Changing a minibinder against a Deinococcus TetR/AcrR family regulator

The site on this target, a TetR/AcrR family transcriptional regulator from Deinococcus, posed a problem of mixed chemistry. Its mostly helical surface set leucines, alanines and a tryptophan among arginines and glutamates, so a binder had to cover nonpolar patches while leaving charged groups with water or a partner.

Target sequence: MRSKRTQIITAALRRFRTFGVCGTTLQDVAEASQVPLGNLYYYFKTRDDLVLAVLEECERELTLLLTRLAPLPPTAWLAGYFEWLLADPEVAVQLGCPFGALATELRALGHPAAPRAADIVHTYLRAVRTHAESLNLPAGTGDDVFLTVQGAYVVSRVSGDAALFRASIERLRIRTLGA

Starting minibinder, 77 residues: SYEGVSFTPEEKAAIRAELVELAKEDEQAKKEEAEVDEDDPEFSEVDRIKLERSRWKNAFNRRLARVLKKLLAAADA

Predicted starting complex, target first:
Amino acid sequence: MRSKRTQIITAALRRFRTFGVCGTTLQDVAEASQVPLGNLYYYFKTRDDLVLAVLEECERELTLLLTRLAPLPPTAWLAGYFEWLLADPEVAVQLGCPFGALATELRALGHPAAPRAADIVHTYLRAVRTHAESLNLPAGTGDDVFLTVQGAYVVSRVSGDAALFRASIERLRIRTLGA
Amino acid sequence: SYEGVSFTPEEKAAIRAELVELAKEDEQAKKEEAEVDEDDPEFSEVDRIKLERSRWKNAFNRRLARVLKKLLAAADA
């Protein structure tokens, strides 16, 4: 059985990605995690504490992805990255970008965690940019890759359209890595 | 499929090397998990969190291994 702390963070991550931080109370997380609200307060005194714990999980995921892809030369790195995005388009449509949507909301709220969330997004952007620029593509292509992925998340989620997400990433792969 | 994308022999070798590393980590993780007794009265919440983080990392690594295998399969077609 998973620990109570893990149950709470997992539920919070899903709630925040689905409904936003503004749209989620600690009561909502307690219900979703099946952990009584009183027990939840043992682990997280405030919603801000829980937001920080969720960001730590997001940061752990990004770090692991970048660490595992790092040994690959640029073409293979980007191919692995695109295939990683395509692994489950239905999840992408339901939950959006694991990093970008949360970072955007926290900034809009002026949340104390906003700088940390921005750092996660900037680390991700830099990794994509660096590898795309290693391919001698037109100036700005690395940023265009990253921005296209973010746009694909936003539009596909709004439309409920996993095929749009898949097609967008597949075209990006061809445009970036095609012969 | 990976239409229009090919890998050099060096790129394929790098993908295979990463798959070897992921497989080694998976086997080590299976051995370590088999030695854990979650029913032990001395199995603490700290121990449970460590086990959960290890399981999460291993699931992530298996997902990435599937991704990298797809790249090699497409390259060999």
């Amino acid at each position: 059985m998973r620990s109570k702390r893990t149950q709470i963070i997992t539920a919070a991550l899903r709630r925040f990605r689905t409904f936003g931080v503004c749209g989620t109370t600690l009561q909502d997380v307690a219900e979703a995690s099946q952990v009584p609200l009183g027990n939840l307060y043992y682990y997280f005194k405030t919603r801000d504490d829980l937001v920080l714990a969720v960001l730590e999980e997001c940061e752990r995921e990004l770090t692991l992805l970048l660490t595992r892809l790092a040994p690959l030369p640029p073409t293979a790195w980007l191919a692995g990255y695109f295939e990683w995005l395509l692994a489950d388009p239905e999840v992408a449509v339901q939950l959006g970008c694991p990093f970008g949507a949360l970072a955007t909301e926290l900034r809009a709220l002026g949340h104390p965690a906003a700088p940390r969330a921005a750092d996660i997004v900037h680390t991700y952007l830099r990794a994509v940019r660096t590898h795309a620029e290693s391919l001698n593509l037109p100036a700005g292509t690395g940023d265009d890759v990253f921005l296209t992925v973010q746009g694909a998340y936003v539009v596909s989620r709004v439309s409920g359209d996993a095929a749009l997400f898949r097609a967008s990433i597949e075209r990006l792969r061809i445009r970036t890595l095609g012969a | 499929s990976y239409e229009g994308v090919s890998f050099t022999p060096e790129e394929k070798a790098a993908i295979r090397a990463e798959l070897v590393e992921l497989a080694k980590e998976d086997e080590q993780a299976k051995k370590e998990e088999a030695e854990v007794d979650e029913d032990d009265p001395e199995f603490s919440e700290v121990d449970r969190i460590k086990l959960e983080r290890s399981r999460w990392k291993n699931a992530f690594n298996r997902r990435l291994a599937r991704v990298l295998k797809k790249l090699l399969a497409a390259a060999d077609a």

All structures and shifts in binding were computed, and none was measured. Each mutant was made from the template, meaning the best design up to that point, and every change refers to a binder residue.

When S1P was put into the binder, predicted affinity held about level. Neither serine nor proline made lasting contact with the target from this end of the N-terminal loop, though binder V5 picked up target R173. The starting design remained the template.

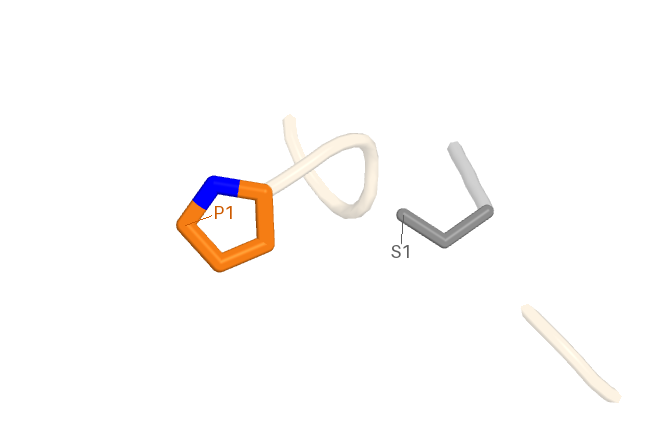
S1P, with the old binder laid onto the new pose and no target residue near enough to draw; close-ups show the old side chain in gray, the new in orange and target residues in blue. Here and below, any dashes link polar atoms that lie close in one sampled model; the text counts only contacts that most of the models share.

With E11N and A14G, both in helix 1, the binder was expected to bind about as tightly. Asparagine kept the glutamate's packing against target P73 and T75, and traded a hydrogen bond to T75 for one to the backbone of target A76. Glycine gave up most of the alanine's contact with target P73. These small differences may have cancelled, and neither change was kept.

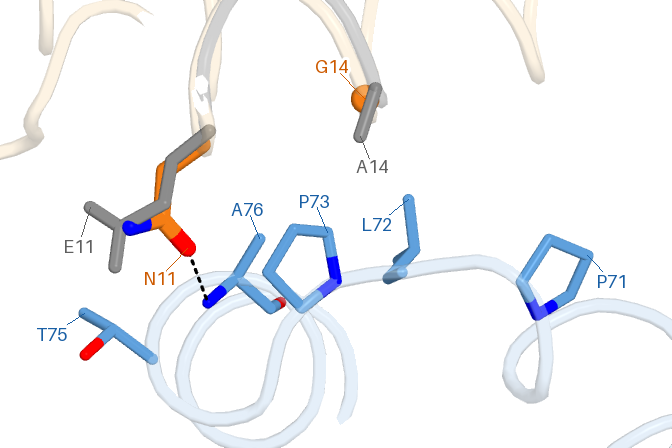
E11N and A14G beside target L72, P73, T75 and A76.

What V5M and F60W did to predicted binding was weaken it. In the loop, methionine added target T75 to the valine's contact with target L177. In helix 2, tryptophan kept target L65 and W84, left target L64 and reached target R68 and L69. Meanwhile, binder G4 and E52 lost hydrogen bonds to the target backbone. The added bulk may have disturbed the wider fit, and the pair was dropped.

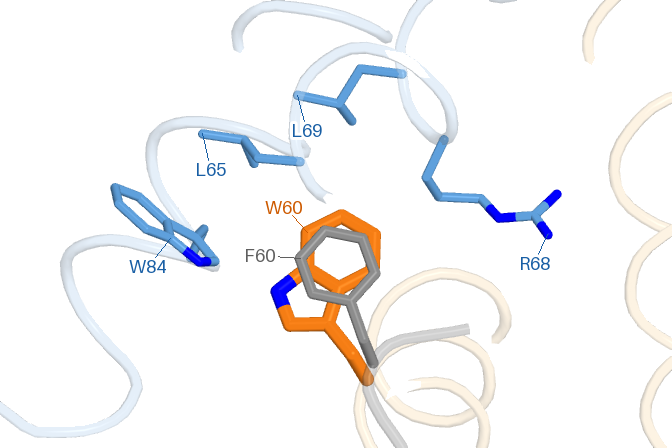
F60W among target L65, R68, L69 and W84, with the old binder laid onto the new pose.

For I49Y and W56Y, both in helix 2, the predicted outcome was a gain of affinity. The isoleucine had only grazed target S3, whereas binder Y49 lay against target T10 and R14. The pose shifted, and position 56 moved from target R60, E61 and L64 to target A87 and D88, with a hydrogen bond to the backbone of target W84. Both rings plausibly found better surfaces, though their shares of the gain could not be separated. This mutant became the template.

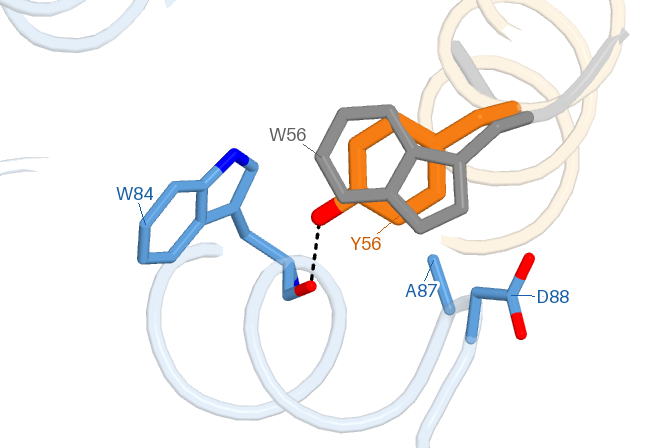
W56Y near target W84, A87 and D88, with the old binder laid onto the new pose.

Introduced into the template, Y2V and I15L produced a loss in computed binding. The loop tyrosine had covered target A79, L177 and A179, while valine, in a shifted pose, met target E83 and R173. In helix 1, leucine kept target A76 but exchanged target P73 for L72. Binder Y49 and Y56 also lost target R14 and D88, respectively, suggesting that the disturbance spread along the interface. Both changes were discarded.

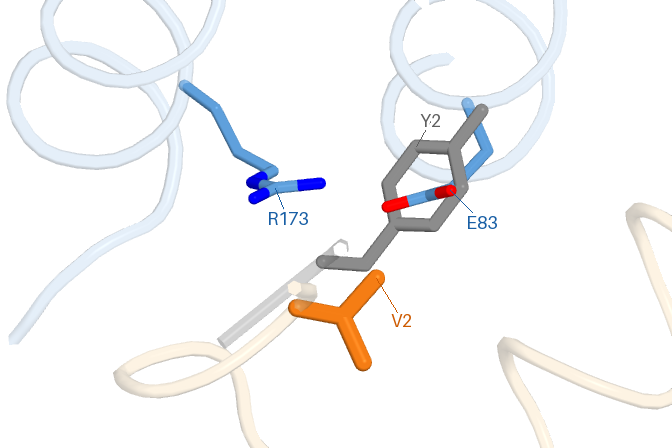
Y2V near target E83 and R173, with the old binder laid onto the new pose.

When Y56F was put into the binder, predicted affinity rose. Removing the hydroxyl removed the hydrogen bond to the backbone of target W84, but the ring now packed against that residue while keeping target A87 and D88. Binder V46 also gained target A11. Nonpolar packing here was probably worth more than a hydroxyl that had to shed water to bond. The new template carried Y49 and F56.

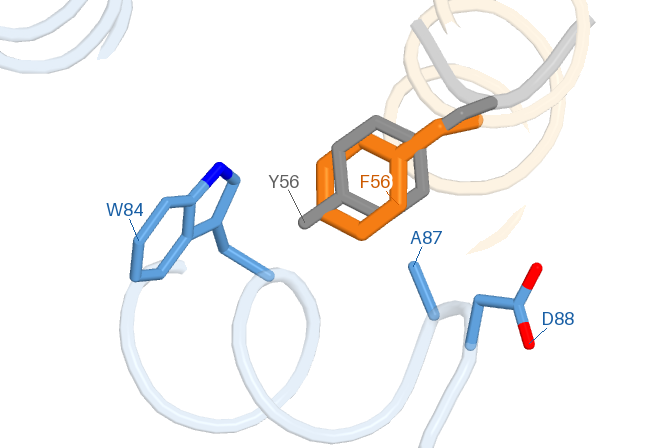
Y56F beside target W84, A87 and D88.

With Y49E, the binder was expected to bind less tightly. Tyrosine had rested on target T10, L13 and R14, but glutamate hardly reached T10 and R14, and binder V46 lost target T10 and A11. Despite the nearby arginine, this patch seemed to favor a broad ring over a negative charge. The tyrosine stayed.

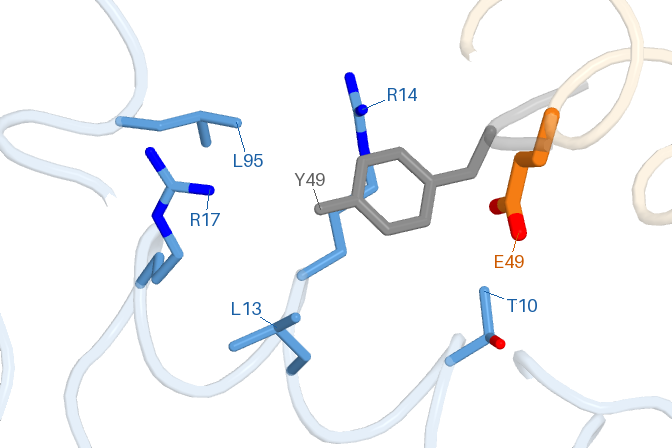
Y49E with target T10, L13, R14, R17 and L95.

The effect of L22M, in helix 1, was to weaken modelled binding. Both side chains lay against target R68, so the local contacts did not explain the loss. The pose shifted, and binder Y2 left target L177 and A179 for other partners. The template kept its leucine.

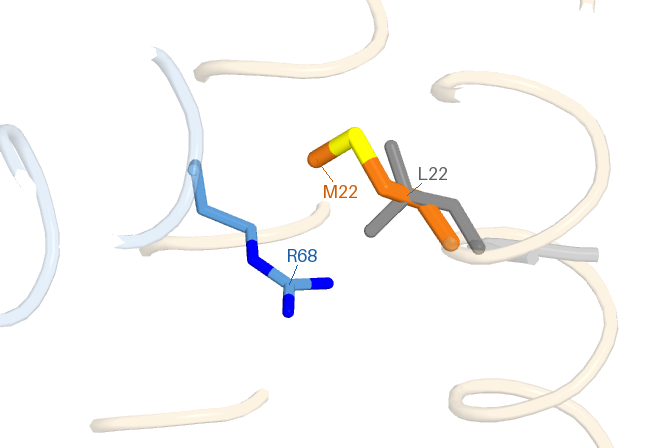
L22M beside target R68, with the old binder laid onto the new pose.

For Y49E with L64F, the prediction was a loss of affinity. In a shifted pose, glutamate left the tyrosine's patch and only brushed target S3 and R5. Phenylalanine, in helix 2, touched target R68 and L69 as leucine had. Y49E had already been unfavorable alone, so the effect of L64F remained unclear. Neither was carried forward.

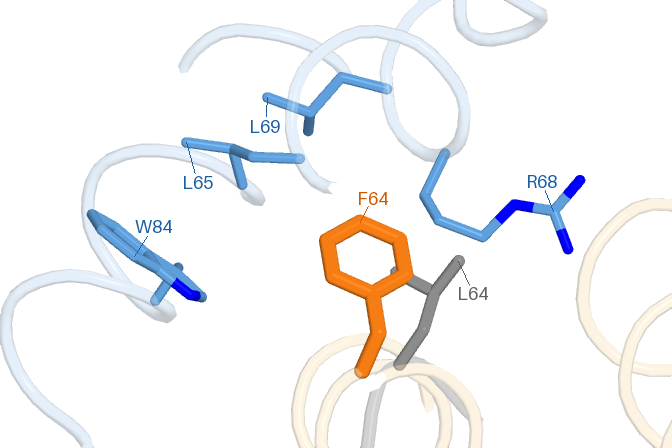
L64F among target L65, R68, L69 and W84, with the old binder laid onto the new pose.

Introduced into helix 2 of the template, A59W and F60M lowered predicted binding. Tryptophan made fuller contact with target A87 than alanine had. However, binder F60 had spanned target L65, R68, E83 and W84, whereas methionine reached only target W84 and A87. Binder V46 and Y49 lost contacts too. Giving up the ring at 60 was a plausible cause, though it was not isolated, and the pair was set aside.

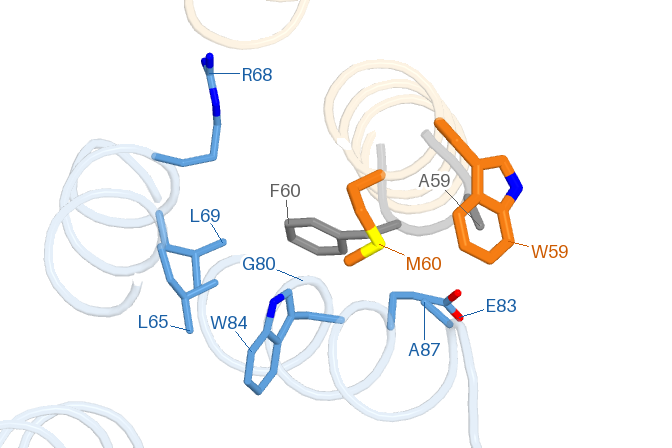
A59W and F60M with target L65, R68, E83, W84 and A87.

When K50L and R63Y were put into helix 2, computed affinity stayed about the same. Leucine kept the lysine's contacts with target R2 and T10 without placing a positive charge beside that arginine. Tyrosine still touched target E83 and A87, but lost target L86 and the salt bridge to E83. Binder E52 also lost its salt bridge to target R14. Relief of repulsion may have offset these losses, and the template was unchanged.

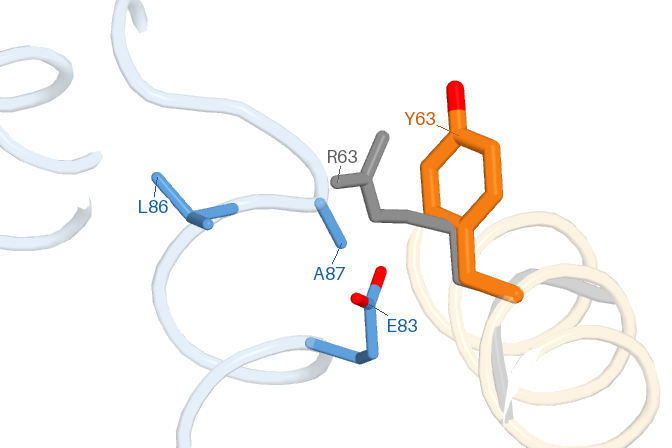
R63Y beside target E83, L86 and A87.

With V46S and R63W, both in helix 2, the binder was predicted to hold less tightly. Valine had sat against target T10, A11 and S33, while the smaller, polar serine found no stable partner. Tryptophan met target E83 and W84 but could not replace the arginine's salt bridge, and the pose moved. Since the previous mutant had tolerated losing that bridge, the missing valine or the tryptophan's bulk seemed the likelier cause. Neither change was kept.

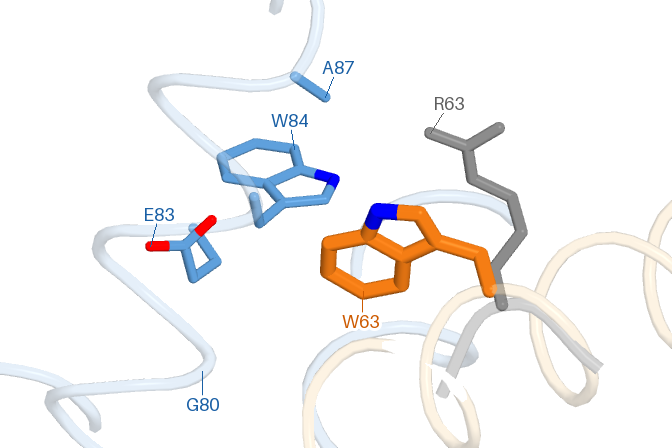
R63W near target G80, E83, W84 and A87, with the old binder laid onto the new pose.

What F56W and K57R did to predicted binding was weaken it greatly. The pose shifted, and position 56 left target W84, A87 and D88 for target R60, E61 and L64, where the starting tryptophan had been. Next to it, arginine skimmed target L64 and R68, while lysine had made no lasting contact. The larger ring probably fitted poorly in the phenylalanine's place, although K57R could have contributed. The template was retained.

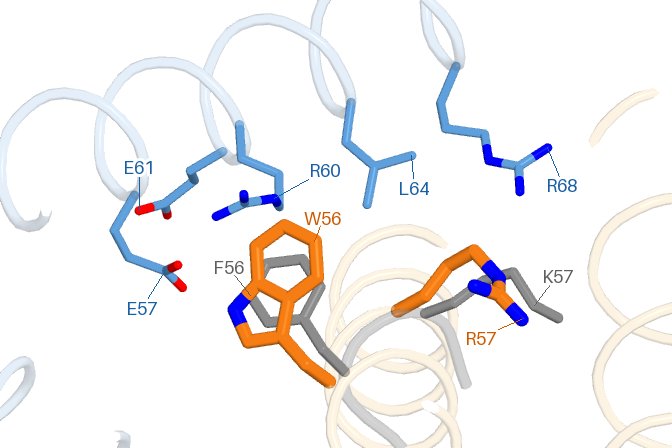
F56W and K57R with target E57, R60, E61, L64 and R68, with the old binder laid onto the new pose.

For L64T and L71M, both in helix 2, the computed outcome was a large loss of affinity. Binder L64 had packed against target R68 and L69, but the shorter, more polar threonine scarcely reached R68. Methionine kept the contact of binder L71 with target A76 and added target A79, in a shifted pose. Lost packing at binder position 64 seemed the likelier cause, and both changes were dropped.

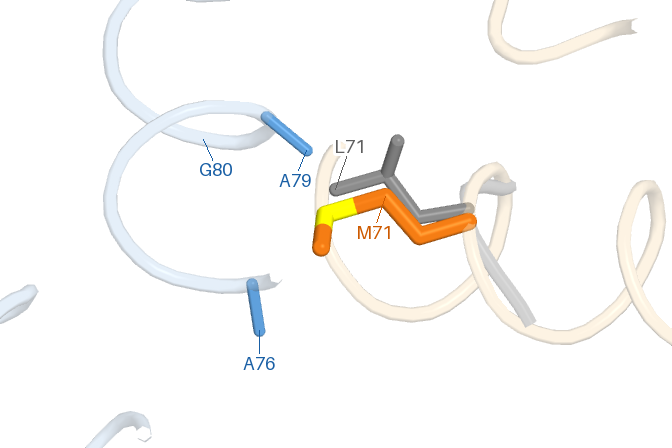
L71M near target A76, A79 and G80, with the old binder laid onto the new pose.

Introduced into the template, E11R and L64S produced a large drop in predicted binding. The mutant could not be placed reliably on the target, so its contacts were unknown. One change reversed a charge beside target P73, and the other removed the leucine that lay on target R68 and L69. The result echoed the threonine mutant, but either change could have been responsible. Neither was kept.

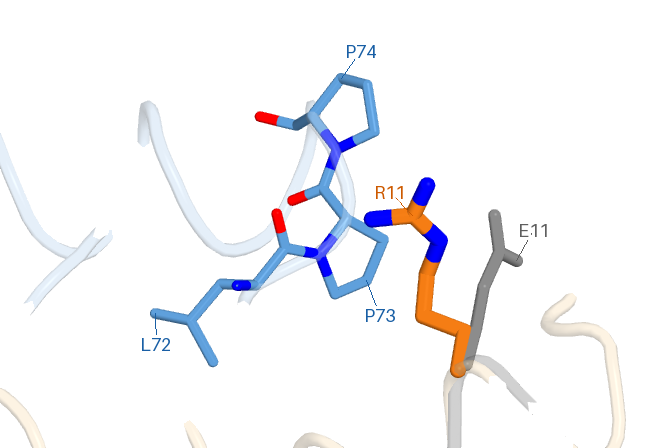
E11R near target L72, P73 and P74, with the mutant laid onto the earlier design's pose.

When L64Y was put into the binder, modelled affinity fell. Tyrosine kept target R68 and L69, added target W84 and formed a hydrogen bond to the backbone of R68. Yet the pose shifted, with binder Y2 losing target L177 and A179 and binder V5 losing target T75. Making room for the ring may have cost more than its new contacts returned. The leucine stayed.

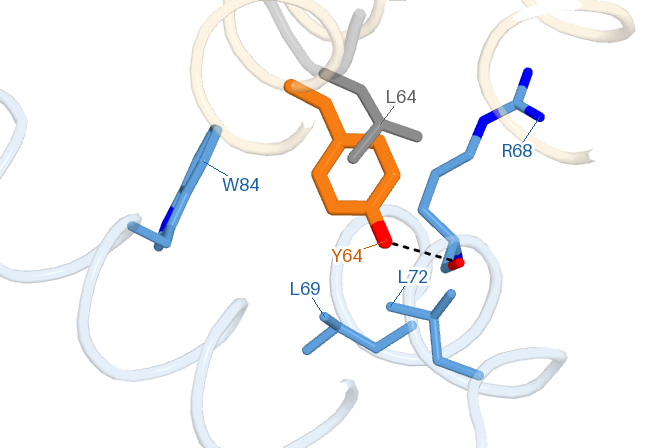
L64Y among target R68, L69, L72 and W84, with the old binder laid onto the new pose.

The best design overall was the template that emerged from Y56F, differing from the start by I49Y and W56F. It was predicted to bind far better than the starting design, and its interface was modelled with confidence.

Final sequence: SYEGVSFTPEEKAAIRAELVELAKEDEQAKKEEAEVDEDDPEFSEVDRYKLERSRFKNAFNRRLARVLKKLLAAADA

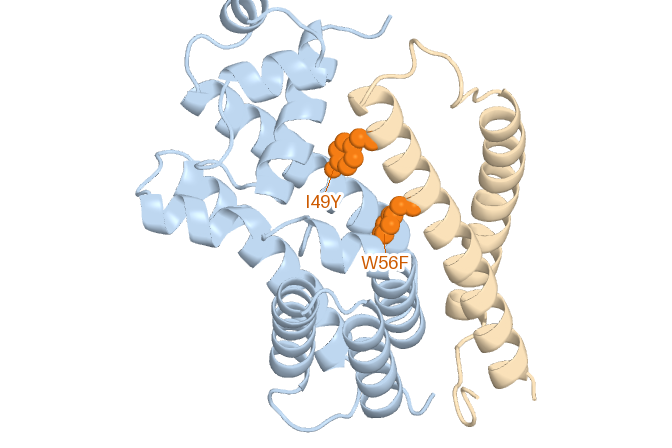
The whole final complex, with the target in pale blue, the binder in pale orange and the side chains that differ from the start as orange spheres.

The predictions favored an interface carried mainly by helix 2, with side chains sized to their patches. These were a tyrosine at binder position 49 against target T10, L13 and R14, a phenylalanine at 56 against target W84, A87 and D88, and a leucine at 64 against target R68 and L69. Paired changes gave less direct support for keeping binder V46, F60 and the loop residue Y2. Around this packing, binder E18 and E25 formed salt bridges with target R68, D47 with target R2, E52 with target R14, R53 with target E57 and E61, and R63 with target E83, though none of these was tested alone.

The predictions disfavored glutamate at binder position 49, methionine at 22 and tyrosine at 64. On the evidence of paired changes, they also argued against tryptophan at 56 and small polar residues at 64. An added contact or hydrogen bond was not enough by itself, and the favored side chains were those that covered their own patch while the rest of the binder stayed well seated.